The target is a DUF1642 domain-containing protein from Bacillales.

Target sequence: MFNINIDTSKLYSDLEKICSWEDWYKIEIDIFHTDEWPETSIERLEEDLERPVEIIEGCEWDSTTNSYDVSPEIMHLYEKTRQKVFAILEPEADEENKQHPELYGKRCIYCRIWTRDFSKQKCPKCSNELLDFPLNEWD

Starting minibinder sequence: MREQLIKLFSLPPSEVSNEVIREVLAFYKEKLAKARELYKSDSAADKSKMHMIIGKTDFISSVVYDILRERNQ

In silico complex, binder last:
């Protein structure tokens, strides 16, 4: 599991100054070290997308694996922060996402569970914050 | 793909067809190929988009696995 110390004081200071995607990229590199994140996360996801096809075609059930090899604390902070930056830098796209609630899930990064109940703010299992997870095609 | 994602999120697991699952999986396989291209880019925006694709794909795979697990019980 990839894990690093996050300088949260610098993170929040840098976020107050954010004006562009270049500013966000500096945070990704300097704070989150995303250029050091394991490339194997893509490879694992490729496998995770193949196994369900095999199961549907009659192969025996396999256990699920963690598809992302970065700690859940880092992932939660990263996704929450990126969503705030997205709302600042892309307000029209952010507003368009809100017009498609049928393409939203709420996800607990820690438990990797999701809910269709958009009114929930906290994970029923661990009480951590649920993150909005828009699945539309704008990206 | 929007209709298929709505089915994935809204239907009970027993009502989600294998065809819906196959289509969603195929779509996200294509997204991962794009993520591999973005990984090689020098663009800050492209690297950020790559990580967003990874996060969305991880979420979708867990939803599909949950559906299949419920159907097997």
């Amino acid at each position: 599991m990839f894990n690093i110390n996050i300088d949260t004081s610098k993170l929040y200071s840098d976020l107050e100054k954010i004006c562009s995607w270049e500013d966000w990229y500096k945070i990704e590199i300097d704070i989150f070290h995303t250029d050091e994140w394991p490339e194997t996360s893509i490879e694992r996801l490729e496998e995770d997308l193949e196994r369900p096809v095999e199961i549907i075609e009659g192969c025996e059930w396999d256990s699920t694996t963690n598809s992302y090899d970065v700690s859940p604390e880092i992932m939660h902070l990263y996704e929450k922060t990126r969503q705030k930056v997205f709302a600042i830098l892309e307000p029209e796209a952010d507003e368009e996402n809100k017009q498609h609630p049928e393409l939203y899930g709420k996800r607990c990064i820690y438990c990797r569970i999701w809910t269709r109940d958009f009114s929930k703010q906290k994970c029923p299992k661990c009480s951590n914050e649920l993150l909005d997870f828009p699945l539309n095609e704008w990206d | 793909m929007r209709e298929q994602l709505i089915k994935l999120f809204s239907l009970p697991p027993s009502e989600v067809s294998n065809e819906v699952i196959r289509e969603v999986l195929a779509f996200y396989k294509e997204k991962l190929a794009k993520a591999r291209e973005l990984y090689k880019s020098d663009s800050a925006a492209d690297k950020s988009k790559m990580h967003m694709i990874i996060g969305k794909t991880d979420f979708i795979s867990s939803v599909v696995y949950d559906i299949l697990r419920e159907r097997n019980q």

All structures and binding changes described here are computational predictions, not measurements.

In the L25M+K56R variant, predicted recognition of the target is better than in the starting design. On binder helix 2, Met25 keeps the leucine's contact with target Leu49 but loses Pro52. On helix 3, Lys56 rests against target Leu135, whereas arginine only grazes Phe133, Pro134 and Asn136. These contacts do not readily explain the gain. The variant becomes the template, the design on which further mutations are made.

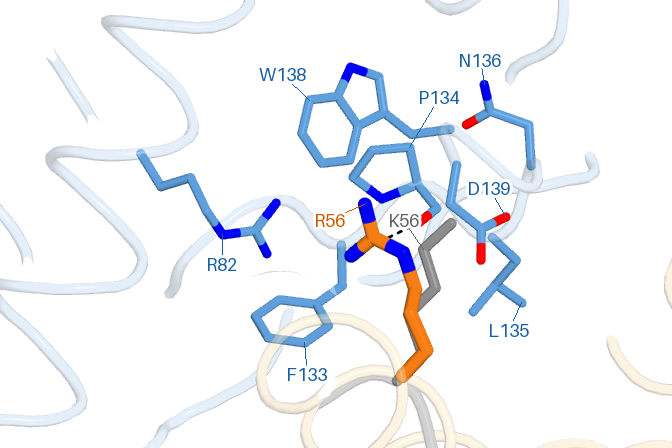
K56R near target Phe133, Pro134, Leu135 and Asn136, with the old side chain gray, the new one orange and target residues blue. Dashes in these pictures mark polar contacts in a single prediction; the text goes by what most predictions agree on, which may be fewer bonds.

In terms of predicted binding, N18G+I53R+F59I is a large step backward from the template. Binder positions 18 and 53 have little target contact before or after. On helix 3, Phe59 lies against target Arg107, Trp114, Phe133 and Leu135, while the smaller isoleucine loses Trp114 and Leu135. Reduced hydrophobic packing is a plausible cause.

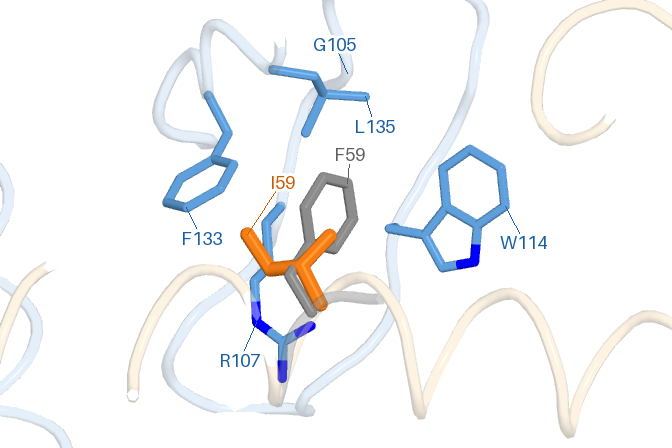
F59I beside target Arg107, Trp114, Phe133 and Leu135.

The computed affinity of K29R+K31R is an improvement over the template. On binder helix 2, Arg29 keeps the salt bridge to target Glu50 and adds contact with Leu49, while Arg31 preserves the bridges to target Glu137 and Asp139. Arginine may suit these acidic patches because it retains lysine's charge while offering more surface. Both mutations are carried forward.

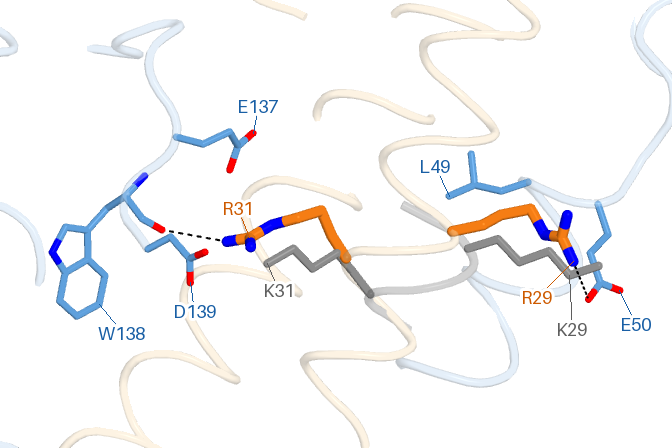
K29R+K31R with target Leu49, Glu50, Glu137 and Asp139.

Bearing R36M+R56V+N72L, the binder is expected to bind far less strongly. In the template, binder Arg36 and Arg56 form salt bridges with target Glu46 and Glu137, respectively, and binder Asn72 hydrogen-bonds to the backbone of target Glu57. Nonpolar side chains cannot supply these bonds, which may explain the decline, but the variant cannot be placed reliably on the target.

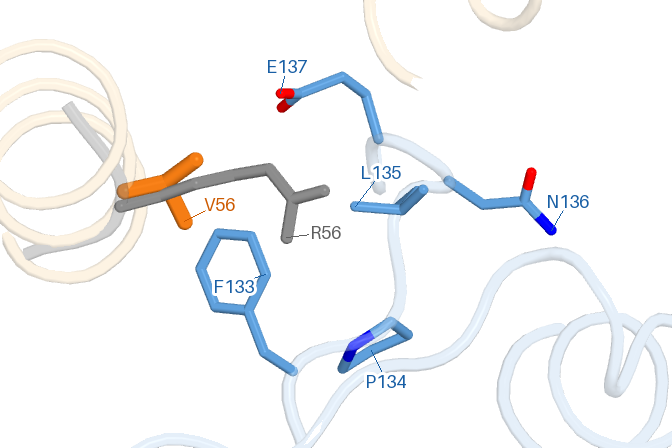
R56V, overlaid on the template's pose, near target Phe133, Pro134 and Glu137.

In the Y28L+Y65Q variant, modelled recognition is poorer. On binder helix 2, Leu28 trades a hydrogen bond to target Glu137 for packing against Leu49 and Trp138. On helix 3, Tyr65 contacts target Asp48, Ile56 and Trp61 and hydrogen-bonds to Arg51 and the Asp48 backbone; glutamine retains only Trp61. Losing either tyrosine could be responsible.

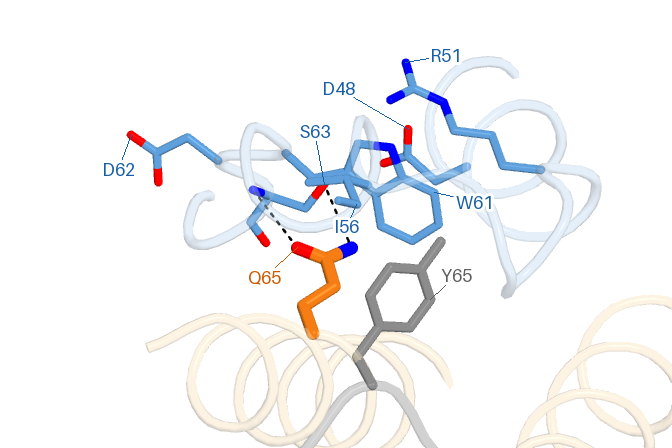
Y65Q among target Asp48, Arg51, Ile56 and Trp61.

For predicted binding, M25I+V63M is a major setback. Binder position 25 keeps target Leu49 but exchanges Ile56 for Pro52 and Val53, and nearby binder Arg22 loses its salt bridge to target Glu54. On helix 3, Met63 meets target Trp114 more fully than valine does. The branched isoleucine may shift how helix 2 sits, although its effect is not isolated.

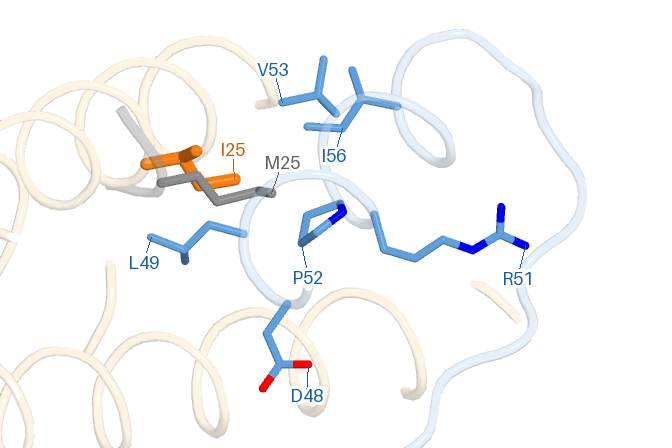
M25I near target Leu49, Pro52, Val53 and Ile56.

With R2H+I6E+M52Y, computed affinity rises above the template's. On binder helix 1, His2 keeps target Leu103 and trades a hydrogen bond to Asn136 for contact with Leu135. Binder Glu6 gives up the isoleucine's contact with target Leu103 and pairs with Arg116. On helix 3, Tyr52 lies against target Arg82 and Trp138, as methionine does. The added charge pair and an aromatic ring beside these flat groups may both help. All three mutations enter the template.

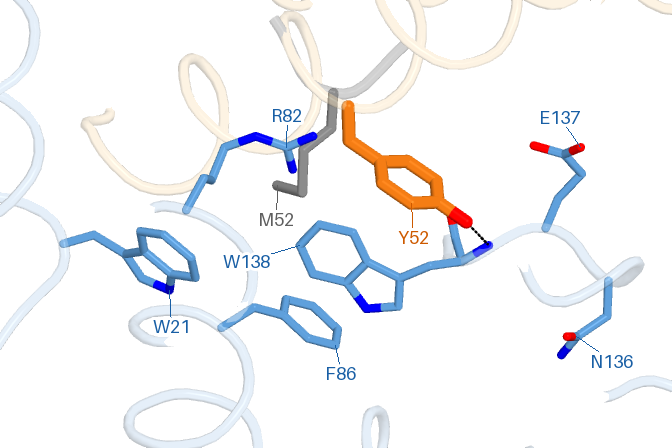
M52Y beside target Arg82 and Trp138.

Carrying Y39F+Y65N, the binder is predicted to bind much more weakly. On binder helix 2, Tyr39 only brushes target Glu39, whereas phenylalanine contacts Trp37. Binder Asn65 still hydrogen-bonds to target Arg51 but loses Asp48, Ile56 and Trp61, suggesting that a short polar group cannot replace the ring.

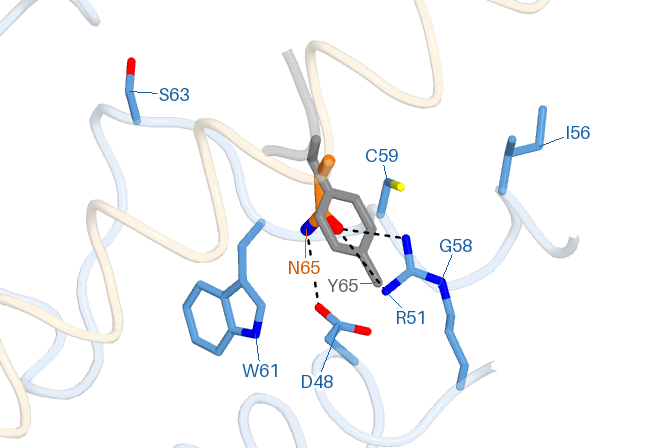
Y65N with target Asp48, Arg51, Ile56 and Trp61.

In the D58K+Y65E variant, predicted recognition is far poorer. On binder helix 3, Asp58 contacts target Leu45 and Asn66 and hydrogen-bonds to the Ser67 backbone. The variant docks differently, with its Lys58 pairing with target Glu28 and its Glu65 against target Leu45 and Asn66. Reversing one charge and adding another in place of the binder's Tyr65 may disfavor the original arrangement.

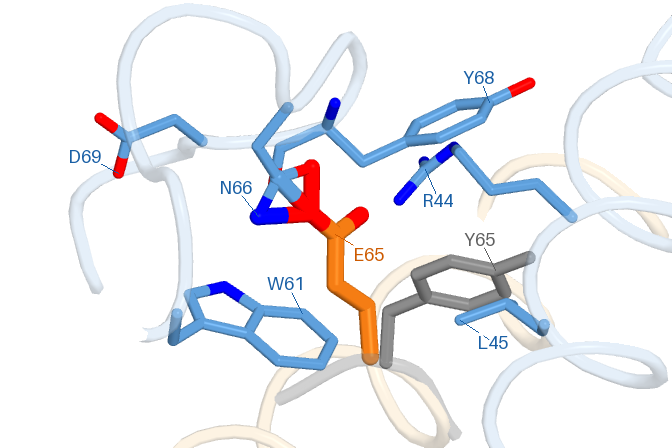
Y65E, with the template overlaid on the variant's pose, near target Leu45, Trp61 and Asn66.

In terms of expected binding, F9Y+Y28H is a large loss. On binder helix 1, Phe9 touches target Trp114, Phe133 and Leu135, while tyrosine loses Phe133. Binder His28 lacks Tyr28's hydrogen bond to target Glu137 and only grazes that residue and Leu49. A hydroxyl in a nonpolar patch and the missing bond could both contribute.

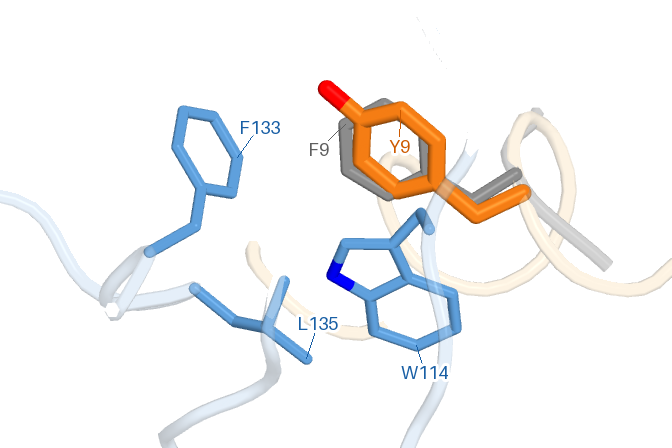
F9Y beside target Trp114, Phe133 and Leu135.

In modelled binding, R29K+D66I is a step backward. Binder Lys29 forms a salt bridge with target Glu50 but lacks arginine's packing and backbone hydrogen bond at Leu49. On helix 3, Ile66 exchanges the aspartate's salt bridge to target Arg112 for contact with Trp61 and Trp114. The added hydrophobic contact apparently does not repay these losses.

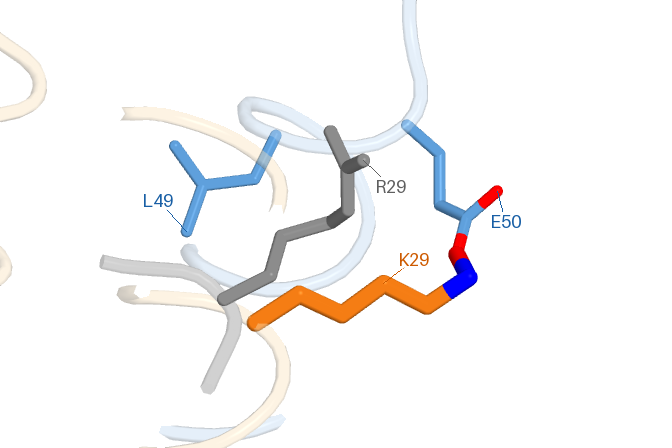
R29K beside target Leu49 and Glu50.

The computed affinity of M25L+R56K falls far below the template's. Either residue at binder position 25 touches target Leu49. Binder Lys56 still reaches target Phe133 and the nearby backbone, but lacks arginine's salt bridge to Glu137. This reversal supports the earlier gain from the pair and suggests, without proving, that arginine's reach matters.

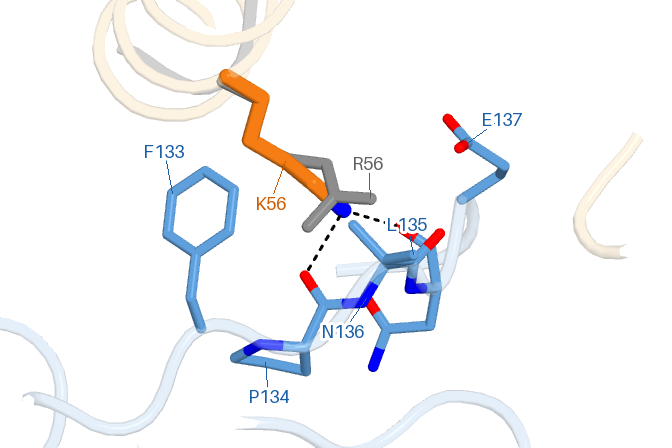
R56K near target Phe133, Pro134, Asn136 and Glu137.

Bearing I21A+G55R, the binder is expected to bind less strongly. Position 21 on binder helix 2 only skims target Val53 in either form. On helix 3, Gly55 scarcely meets target Glu79, while arginine reaches Met75 and Tyr78. Binder His51 meanwhile loses target Tyr78, and binder Asp58 loses its bond to target Ser67, so the added bulk may displace its neighbors.

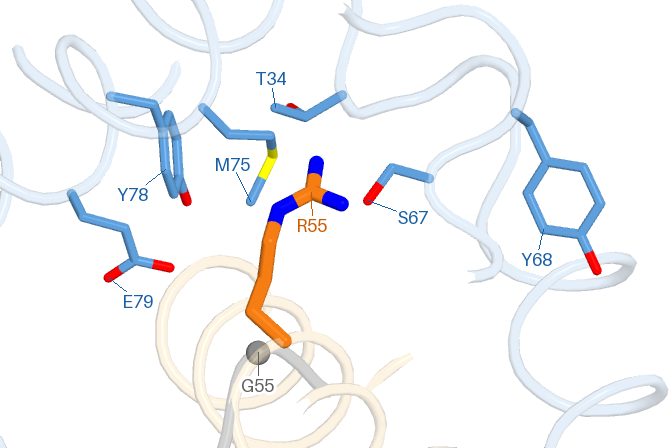
G55R among target Ser67, Met75, Tyr78 and Glu79.

In the H2R+Y52M+Y65Q variant, computed recognition is poorer. Binder Arg2 keeps target Leu103 but loses Leu135, while binder Met52 retains target Arg82 and Trp138. Binder Gln65 again keeps only Trp61 of the tyrosine's target partners. This fits a preference for Tyr65, although the two reversions may contribute.

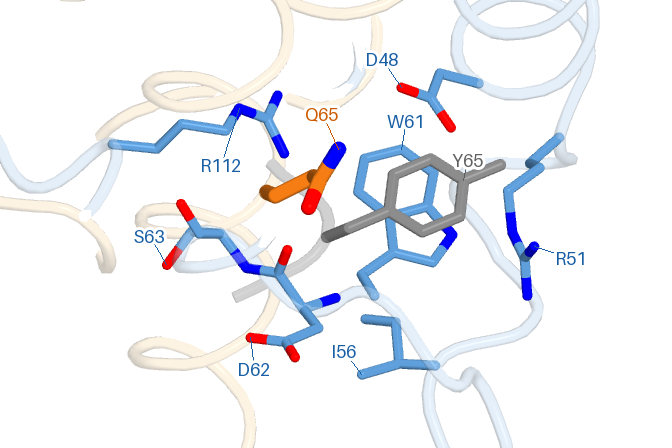
Y65Q near target Asp48, Arg51, Ile56 and Trp61.

For predicted binding, A45W+K49I+D58Y is a large step backward. All three mutations lie on binder helix 3. Position 45 moves from target Trp21 to Tyr25, and Ile49 loses the lysine's hold on target Trp138 and Asp139. Binder Tyr58 meets target Asn66, Ser67 and Arg112, but gives up Leu45 and the Ser67 backbone hydrogen bond. Lost polar bonds and added bulk are both plausible causes.

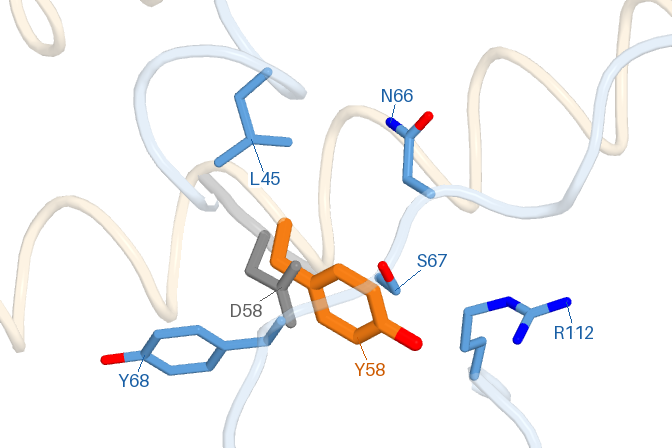
D58Y among target Leu45, Asn66, Ser67 and Arg112.

The modelled affinity of F9W+L32F+R71E declines steeply from the template's. Binder Trp9 keeps target Trp114 and Leu135 but exchanges Phe133 for Arg116. On helix 2, Phe32 adds target Ile42 and Leu49 to the leucine's contacts with Leu45 and Glu46. On helix 3, Glu71 loses the arginine's salt bridge to target Glu57. The larger side chains may crowd the interface, and the reversed charge may repel its former partner.

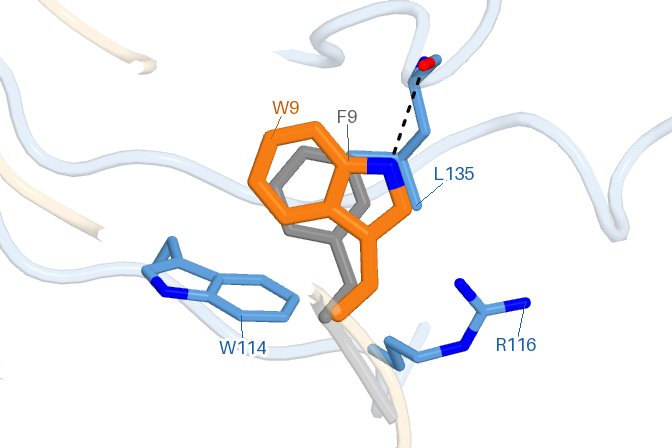
F9W, with the template overlaid on the variant's pose, beside target Trp114, Arg116 and Leu135.

The best design carries R2H+I6E+L25M+K29R+K31R+M52Y+K56R. It is predicted to bind far better than the starting design, and its interface is modelled with confidence.

Final minibinder sequence: MHEQLEKLFSLPPSEVSNEVIREVMAFYRERLAKARELYKSDSAADKSKMHYIIGRTDFISSVVYDILRERNQ

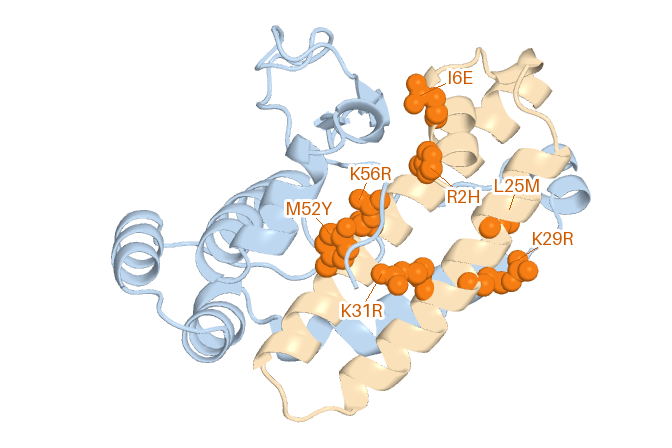
The final complex, with the target pale blue, the binder pale orange and the side chains that differ from the start as orange spheres.

The predictions favor a binder that meets the target's acidic patches with long, basic side chains: Arg29 near target Glu50, Arg36 at target Glu46, and Arg31 and Arg56 at target Glu137. Acidic binder residues suit the basic sites, with Glu6 facing target Arg116 and Asp66 facing target Arg112.

They also favor nonpolar rings at binder positions 9 and 59, around target Phe133, and tyrosines at 28 and 65, where packing combines with hydrogen bonding. Binder Met25 against target Leu49, along with the binder's His2 and Tyr52, accompanies predicted gains. Because every variant combines mutations, each positional preference remains an inference.

Changes to avoid in the binder, on these predictions, include replacing Tyr65 with a smaller polar residue, returning Arg29 or Arg56 to lysine, enlarging positions 9, 55 or 58, and trading salt bridges for nonpolar side chains.